# Editing a minibinder against a CGGC domain protein

The target is a CGGC domain-containing protein from Eubacteriales: MKRIAMLTCLNATAICSSGGCFKAFNNRDKTFEIYKGEDVELCAFFHCNGCGCDYENDEAFHEKLDRIISMNLDSVHKGVCTFPKGNECEVIKKISERLEKSGVKIIKGTHQ

The starting design is an 84-residue minibinder: GLNELVDIGSELVIKKLKKRGVKVMKYMIPDIEYTTAEALKKIIRELNGTDDEDDYEIKHSDEKILEAFENELDDVADIVIANQ

Computed backbone of the complex, before any changes:
Amino acid sequence: MKRIAMLTCLNATAICSSGGCFKAFNNRDKTFEIYKGEDVELCAFFHCNGCGCDYENDEAFHEKLDRIISMNLDSVHKGVCTFPKGNECEVIKKISERLEKSGVKIIKGTHQ
Amino acid sequence: GLNELVDIGSELVIKKLKKRGVKVMKYMIPDIEYTTAEALKKIIRELNGTDDEDDYEIKHSDEKILEAFENELDDVADIVIANQ
Repeated sequence: MKRIAMLTCLNATAICSSGGCFKAFNNRDKTFEIYKGEDVELCAFFHCNGCGCDYENDEAFHEKLDRIISMNLDSVHKGVCTFPKGNECEVIKKISERLEKSGVKIIKGTHQ
Repeated sequence: GLNELVDIGSELVIKKLKKRGVKVMKYMIPDIEYTTAEALKKIIRELNGTDDEDDYEIKHSDEKILEAFENELDDVADIVIANQ
């Protein structure tokens, strides 16, 4: 059983229902096609701690990241909204690095 | 810089989508900007003569880059539609 999550931009949630990300997962489409023919579980859908927040010192957010790591995920897919104008958000980059150090594979993209 | 080119390129994509009868909603803007940025990076790499995917330093005028982008505009719009 593959265990995965999706990571998207918190600010995008004000205007995006995340429907494209879930549609792609449910159809094993785009970046999720690697799971065709496999048992896969979507364990979490989560975000950064917000633009302008102090990532390093946000204790509650780091507790959330600890909970994500405790799920023993195989992979985390990053939505393209984490790449504003084509460049990775710095907080998302720090989150990705922390997850990678725990053994999680980071995959760029959901529905593209 | 690249952000300004992405802004200009994205407006061109939005106009192309509207001309095709596509209703452009706010939630689509991150996808449009991302697709535009990737196309612009490819054009910049080609103009710089490099195969390095990370080497998209702007060394040419905005006009030259945007002229090349306009030649790709239909393909960029197709990608945006296909990913909806």

Much of the site consists of target loops. The binder's first helix meets target Lys85 through Asn3, Val6 and a salt bridge from Asp7. Its second helix sets Tyr34 against target Val80, Phe83, Lys108 and Gln112, and its third brings Asn83 to target Lys30, His111 and Gln112.

Every structure and binding effect here is computed, not measured in a laboratory. Each step edits the working design, the best binder so far.

## Step 1: Tryptophan at 6

Problem: Is tryptophan in place of Val6 worth having?

Solution: Probably not; binding is predicted to fall. Tryptophan keeps valine's contact with target Lys85 and adds a hydrogen bond to its backbone, but binder Tyr34 loses touch with target Gln112. The bulky ring may shift the fit elsewhere.

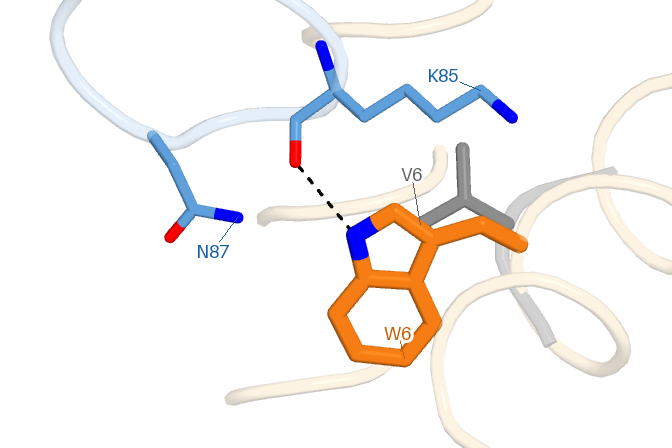
Tryptophan (orange) in place of Val6 (gray), with target Lys85 and Asn87 in blue. The close-ups each come from a single predicted structure, whose polar contacts are dashed; a bond that most other predictions lack is treated as absent in the text.

## Step 2: Histidine at 83

Problem: Is the binder better, worse or the same with histidine in place of Asn83?

Solution: Worse, by prediction. Asparagine hydrogen-bonds to target Lys30 and, through backbone, to His111. Histidine keeps only the packing against target Gln112, suggesting that its ring, though polar, cannot reproduce the amide's geometry.

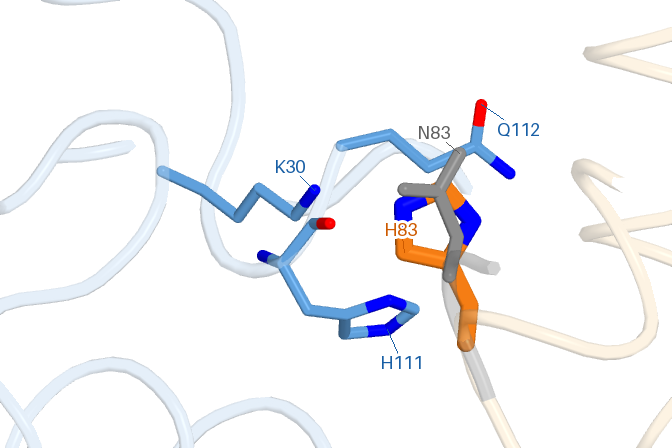
Histidine in place of Asn83, with target Lys30, His111 and Gln112.

## Step 3: Histidine at 34

Problem: Say we put histidine in place of Tyr34. Gain, loss or no real change?

Solution: A predicted loss. Tyrosine lies against target Val80, Phe83, Lys108 and Gln112 and hydrogen-bonds to Lys108, whereas the variant cannot be placed reliably. A smaller, more polar ring probably covers this partly hydrophobic patch less well.

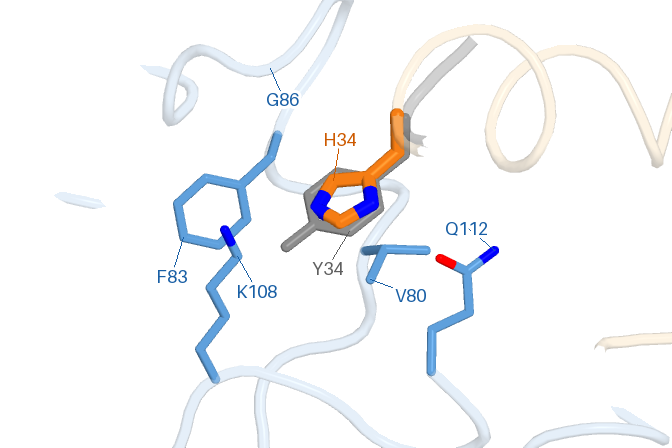
Histidine in place of Tyr34, with target Val80, Phe83, Lys108 and Gln112.

## Step 4: Leucine at 33, valine at 37

Problem: What do leucine in place of Glu33 and valine in place of Ala37 do to binding?

Solution: Predicted binding becomes much weaker. Originally Glu33 rests against target Lys85, and Ala37 grazes Lys85 and Gly86; the variant has no dependable bound structure. Lost charge attraction or crowding of the loop could be responsible.

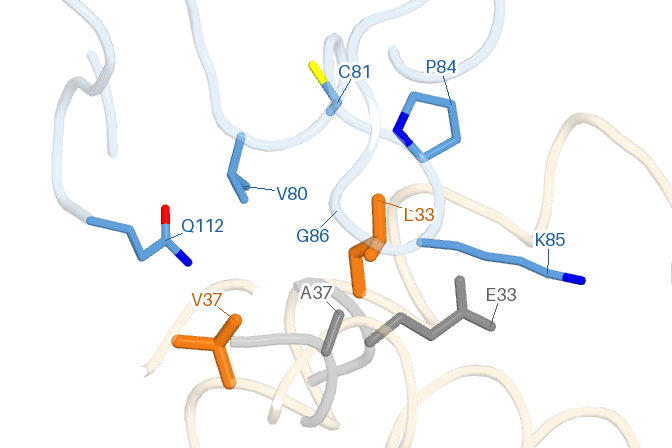
Leucine and valine in place of Glu33 and Ala37, with target Pro84, Lys85 and Gly86.

## Step 5: Isoleucine at 33

Problem: Is isoleucine in place of Glu33 worthwhile on its own?

Solution: Probably not; binding is predicted to fall sharply. Glutamate's contact with target Lys85 gives way to an uncertain docking. A branched hydrophobic residue seems a poor substitute for a long, acidic, helix-friendly one beside this lysine.

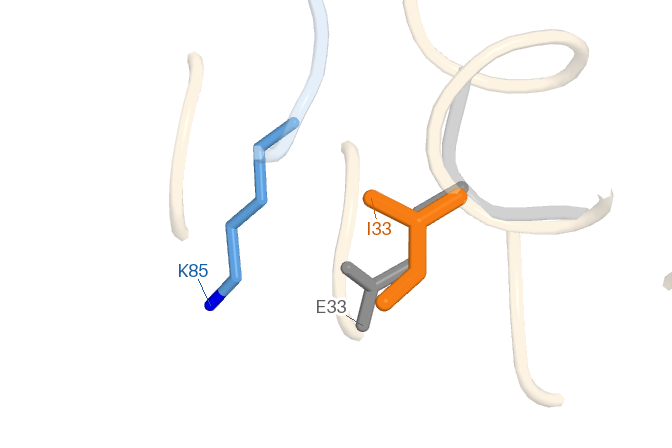
Isoleucine in place of Glu33, overlaid on the earlier pose, with target Lys85.

## Step 6: Leucine at 26, phenylalanine at 27, aspartate at 33

Problem: How does the binder compare with leucine in place of Lys26, phenylalanine in place of Tyr27 and aspartate in place of Glu33?

Solution: Far worse, by prediction. The original residues respectively brush target Ile15, touch Cys16 and lean on Lys85, while the variant's placement is unclear. Keeping a negative charge at 33 is not enough here, though no single edit can be blamed.

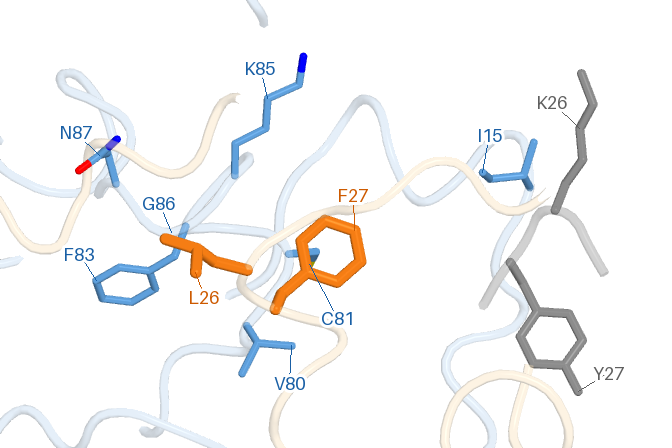
Leucine and phenylalanine in place of Lys26 and Tyr27, overlaid on the earlier pose, with target Ile15, Cys81 and Lys85.

## Step 7: Isoleucine at 31

Problem: Suppose we put isoleucine in place of Asp31. Gain, loss or neither?

Solution: A predicted loss. Aspartate only skims target Val80, His111 and Gln112. Isoleucine settles against His111, but binder Pro30 loses target Cys81, so the new contact may come at the expense of the surrounding fit.

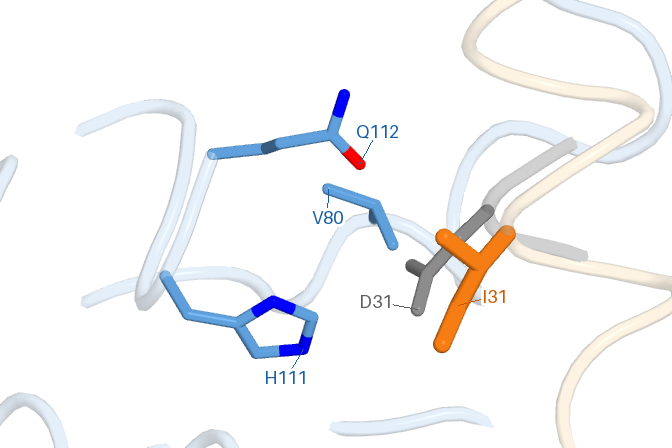
Isoleucine in place of Asp31, with target Val80, His111 and Gln112.

## Step 8: Threonine at 31

Problem: What consequence does threonine in place of Asp31 have?

Solution: Essentially none for predicted binding. Threonine skims target Val80, His111 and Gln112 just as aspartate does, which suggests that the charge here is dispensable. The working design keeps Asp31.

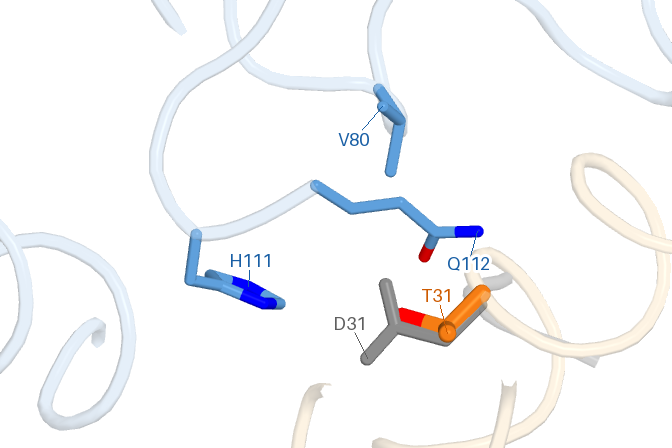
Threonine in place of Asp31, with target Val80, His111 and Gln112.

## Step 9: Glutamate at 15, isoleucine at 31

Problem: Is it worth pairing glutamate in place of Lys15 with isoleucine in place of Asp31?

Solution: Probably not; weaker binding is expected. Binder position 15 has no lasting target contact with either charge. Isoleucine again meets target His111 while binder Pro30 loses target Cys81, echoing step 7.

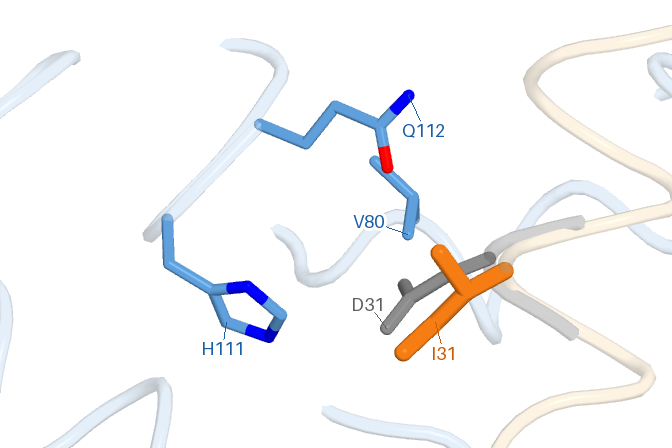
Isoleucine in place of Asp31, alongside target Val80, His111 and Gln112.

## Step 10: Histidine at 3, glutamate at 26

Problem: With histidine in place of Asn3 and glutamate in place of Lys26, is binding better, worse or the same?

Solution: Much worse, as modelled. Asn3 packs against target Lys85 and Lys26 just reaches Ile15, but the variant finds no convincing position. Those modest contacts do not explain so large a drop, and either edit could cause it.

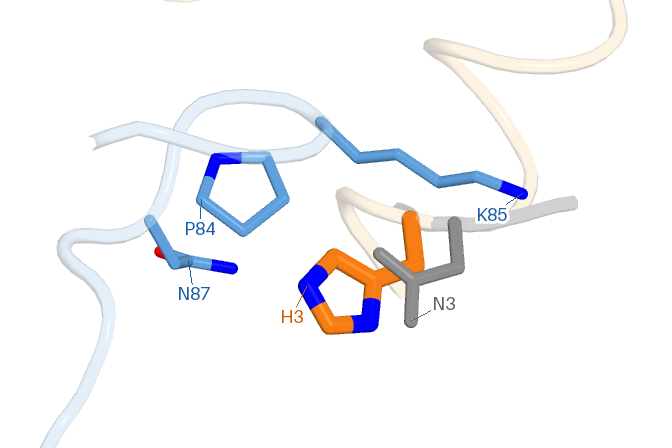
Histidine in place of Asn3, with target Pro84, Lys85 and Asn87.

## Step 11: Lysine at 30

Problem: Say we engineer lysine in place of the binder's Pro30. Gain, loss or no real change?

Solution: A large predicted loss. Proline sits against target Cys81; with lysine, the complex is no longer modelled with confidence. A charged side chain is plausibly unwelcome on this nonpolar surface.

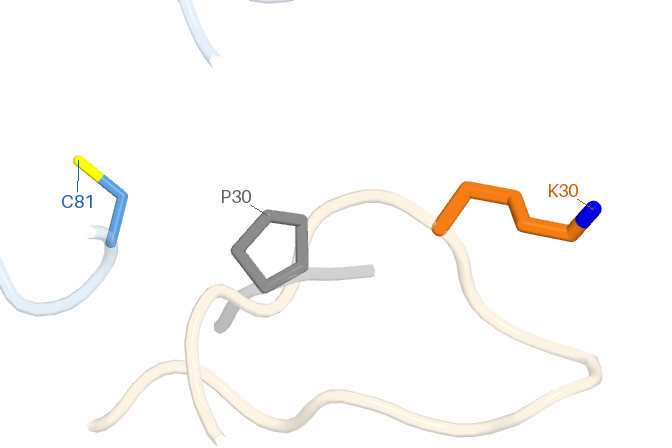
Lysine in place of Pro30, overlaid on the earlier pose, with target Cys81.

## Step 12: Leucine at 31, isoleucine at 34, tryptophan at 84

Problem: What follows from leucine in place of Asp31, isoleucine in place of Tyr34 and tryptophan in place of Gln84?

Solution: Predicted binding becomes far weaker, with no trustworthy bound arrangement. Asp31 hardly engages the target, and Gln84 only grazes target Lys23. Losing Tyr34's broad packing and hydrogen bond is the likeliest cause, although this step cannot isolate it.

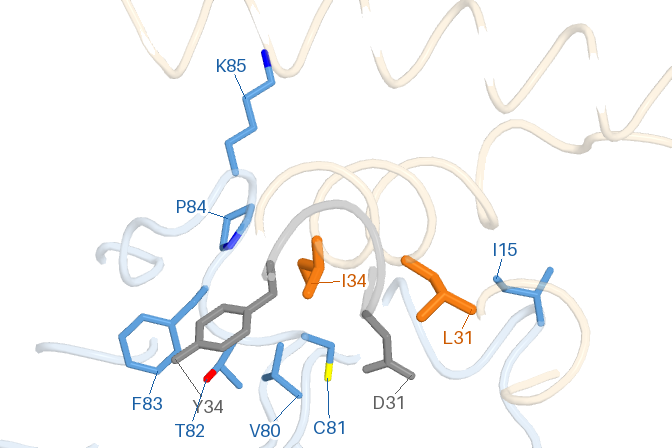
Leucine and isoleucine in place of Asp31 and Tyr34, with target Val80, Cys81 and Phe83.

## Step 13: Lysine at 25, glutamate at 54, arginine at 79

Problem: Are lysine in place of Met25, glutamate in place of Asp54 and arginine in place of Ile79 worth adopting?

Solution: Not for binding; no real change is expected. None of these positions holds a target contact before or after. Binder Lys26 gains packing on target Ile15, while binder Tyr27 and Pro30 lose Cys16 and Cys81, shifts that may offset each other. The edits are left behind.

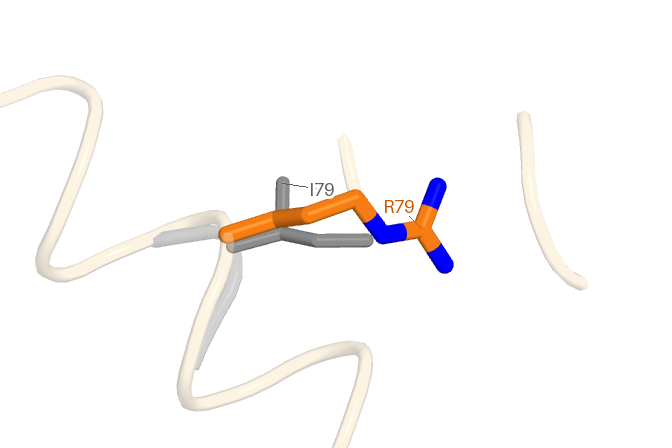
Arginine in place of Ile79, with no target residue near enough to draw.

## Step 14: Serine at 27, glycine at 33

Problem: Is the binder better, worse or the same with serine in place of Tyr27 and glycine in place of Glu33?

Solution: Worse, by prediction. Tyrosine's packing on target Cys16 dwindles to serine's faint touch on Ile15 and Cys16, and glycine scarcely reaches target Lys85. Both edits remove contact surface, and glycine may also loosen the helix.

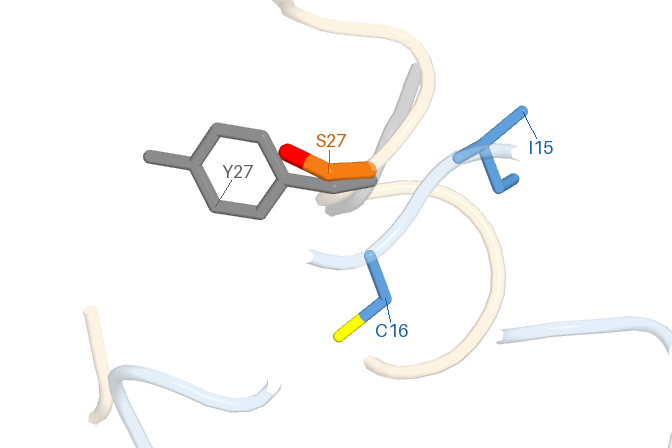
Serine in place of Tyr27, with target Ile15 and Cys16.

## Step 15: Glutamine at 31

Problem: Say we put glutamine in place of Asp31. Gain, loss or neither?

Solution: A predicted gain. Where aspartate only skims the surface, glutamine packs against target Gln112 and hydrogen-bonds to it. It apparently combines the reach that aspartate and threonine lack with the polar tip that isoleucine lacks. Gln31 joins the working design.

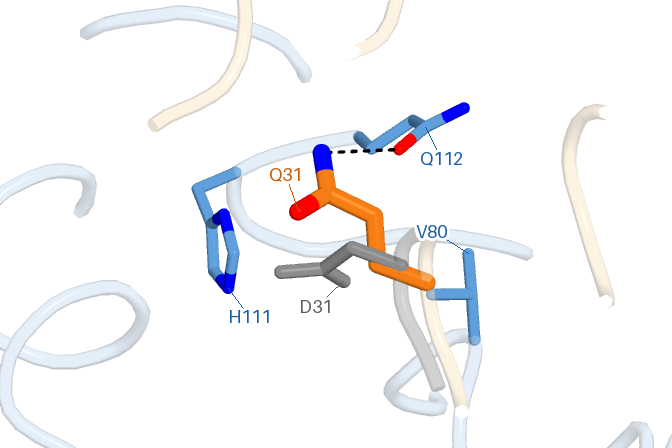
Glutamine in place of Asp31, with target Val80, His111 and Gln112.

## Step 16: Phenylalanine at 2, glycine at 37

Problem: What do phenylalanine in place of Leu2 and glycine in place of Ala37 do to binding?

Solution: Predicted binding becomes stronger. Both positions stay in light contact: 2 with target Asn87 and now Lys85, and 37 with Lys85 and Gly86. Elsewhere, binder Tyr34 gains packing on target Gly86, and binder Tyr56 hydrogen-bonds to target Asn87. Removing alanine's methyl may let the loop approach, but the edits are not tested separately. Both are carried forward.

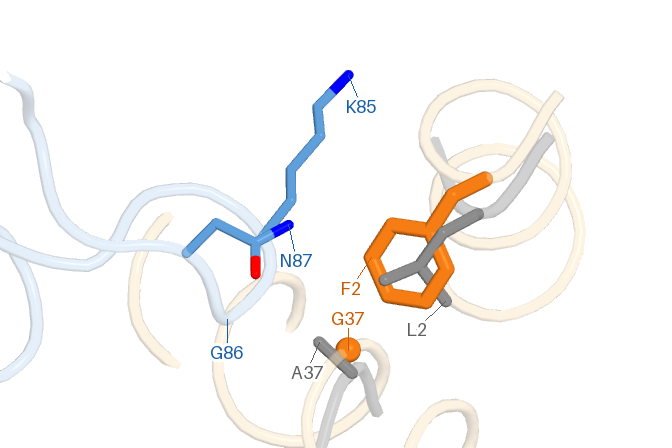
Phenylalanine and glycine in place of Leu2 and Ala37, with target Lys85, Gly86 and Asn87.

## Step 17: Arginine at 34, lysine at 56

Problem: Are arginine in place of Tyr34 and lysine in place of Tyr56 worth having?

Solution: Probably not; binding is predicted to fall steeply. Lysine preserves the hydrogen bond to target Asn87. Arginine keeps target Val80 and Phe83 but loses Gly86, Lys108 and Gln112, perhaps because Lys108 repels it.

The changes spread. Binder Pro30 and Glu38 pick up target Ile15 and Gly86, while binder Asn3 and Tyr27 lose their packing and Gln31 its hydrogen bond.

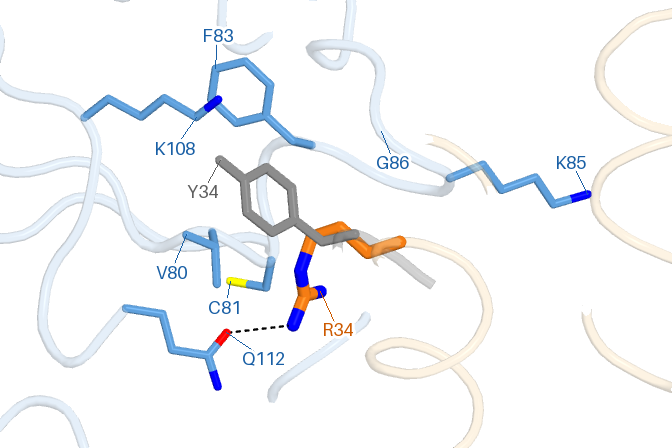
Arginine in place of Tyr34, with target Val80, Phe83, Gly86, Lys108 and Gln112.

## Step 18: Isoleucine at 34, glutamine at 38

Problem: How does the binder compare with isoleucine in place of Tyr34 and glutamine in place of Glu38?

Solution: Far worse, by prediction, and its docking is unresolved. The working design holds target Lys108 through Tyr34's hydrogen bond and a salt bridge from Glu38. Isoleucine has no hydroxyl and glutamine no charge, so both edits may weaken that hold.

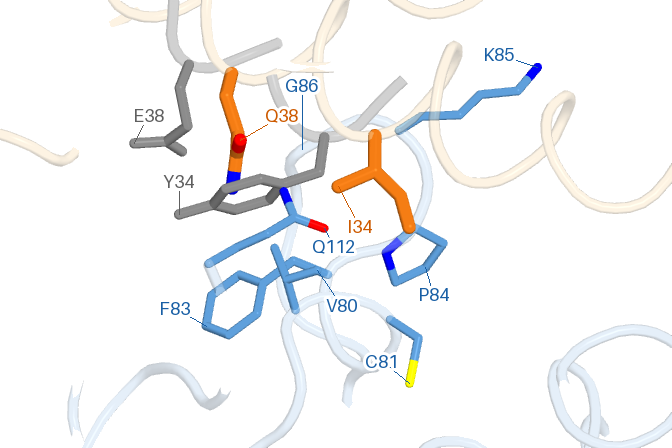
Isoleucine and glutamine in place of Tyr34 and Glu38, with target Val80, Phe83, Gly86 and Gln112.

## Step 19: Aspartate at 3, alanine at 9, phenylalanine at 30

Problem: Suppose we put aspartate in place of Asn3, alanine in place of Gly9 and phenylalanine in place of Pro30. Gain, loss or no real change?

Solution: A predicted gain. Proline by now only grazes target Cys81, whereas phenylalanine covers Ala12, Ile15 and Cys81, a nonpolar patch suited to its ring. Binder Gln31 also gains packing on target His111. Aspartate keeps the contact with target Lys85 and adds a complementary charge, while alanine, like glycine, stays off the target but may steady the first helix. All three are kept, with their individual contributions unknown.

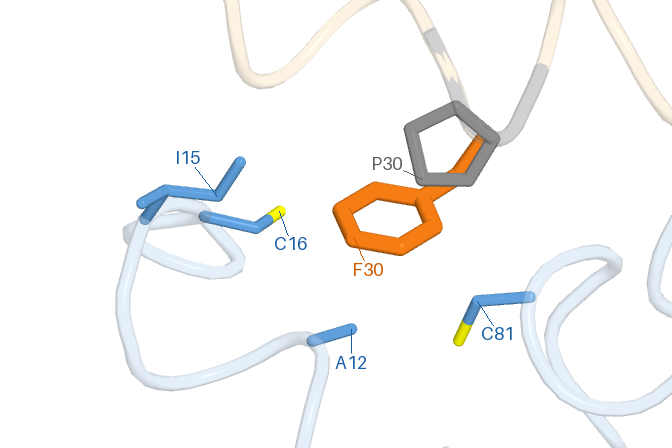
Phenylalanine in place of Pro30, with target Ala12, Ile15, Cys16 and Cys81.

## The resulting design

The best design comes from step 19 and carries Phe2, Asp3, Ala9, Phe30, Gln31 and Gly37. Its interface is modelled with confidence, and it is predicted to bind far better than the start.

Its sequence is: GFDELVDIASELVIKKLKKRGVKVMKYMIFQIEYTTGEALKKIIRELNGTDDEDDYEIKHSDEKILEAFENELDDVADIVIANQ

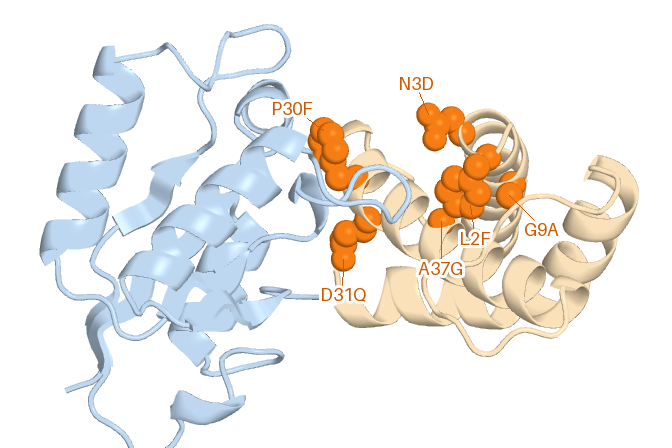
The final complex, with the target pale blue, the binder pale orange and the changed side chains as orange spheres.

## What this target wants

The predictions favor an interface built around the binder's second helix. Tyr34 supplies a ring for target Val80 and Phe83 and a hydrogen bond for Lys108. Position 31 does best with glutamine, long and polar enough to bond to target Gln112. Position 30 appears to suit a large hydrophobic ring, beside Tyr27 on target Cys16, and position 37 a very small residue, though both lessons come from combined edits.

Around that core, the predictions favor keeping Glu33 against target Lys85, where the best design also places Asp3, Val6 and Asp7, and keeping Asn83 for its hydrogen bonds to target Lys30 and His111.

They argue against replacing Tyr34 or Glu33, and against lysine at 30, isoleucine at 31 and tryptophan at 6. Those last two each add a contact while a different one disappears, and predicted binding falls, so an edit is best judged by what happens across the whole interface.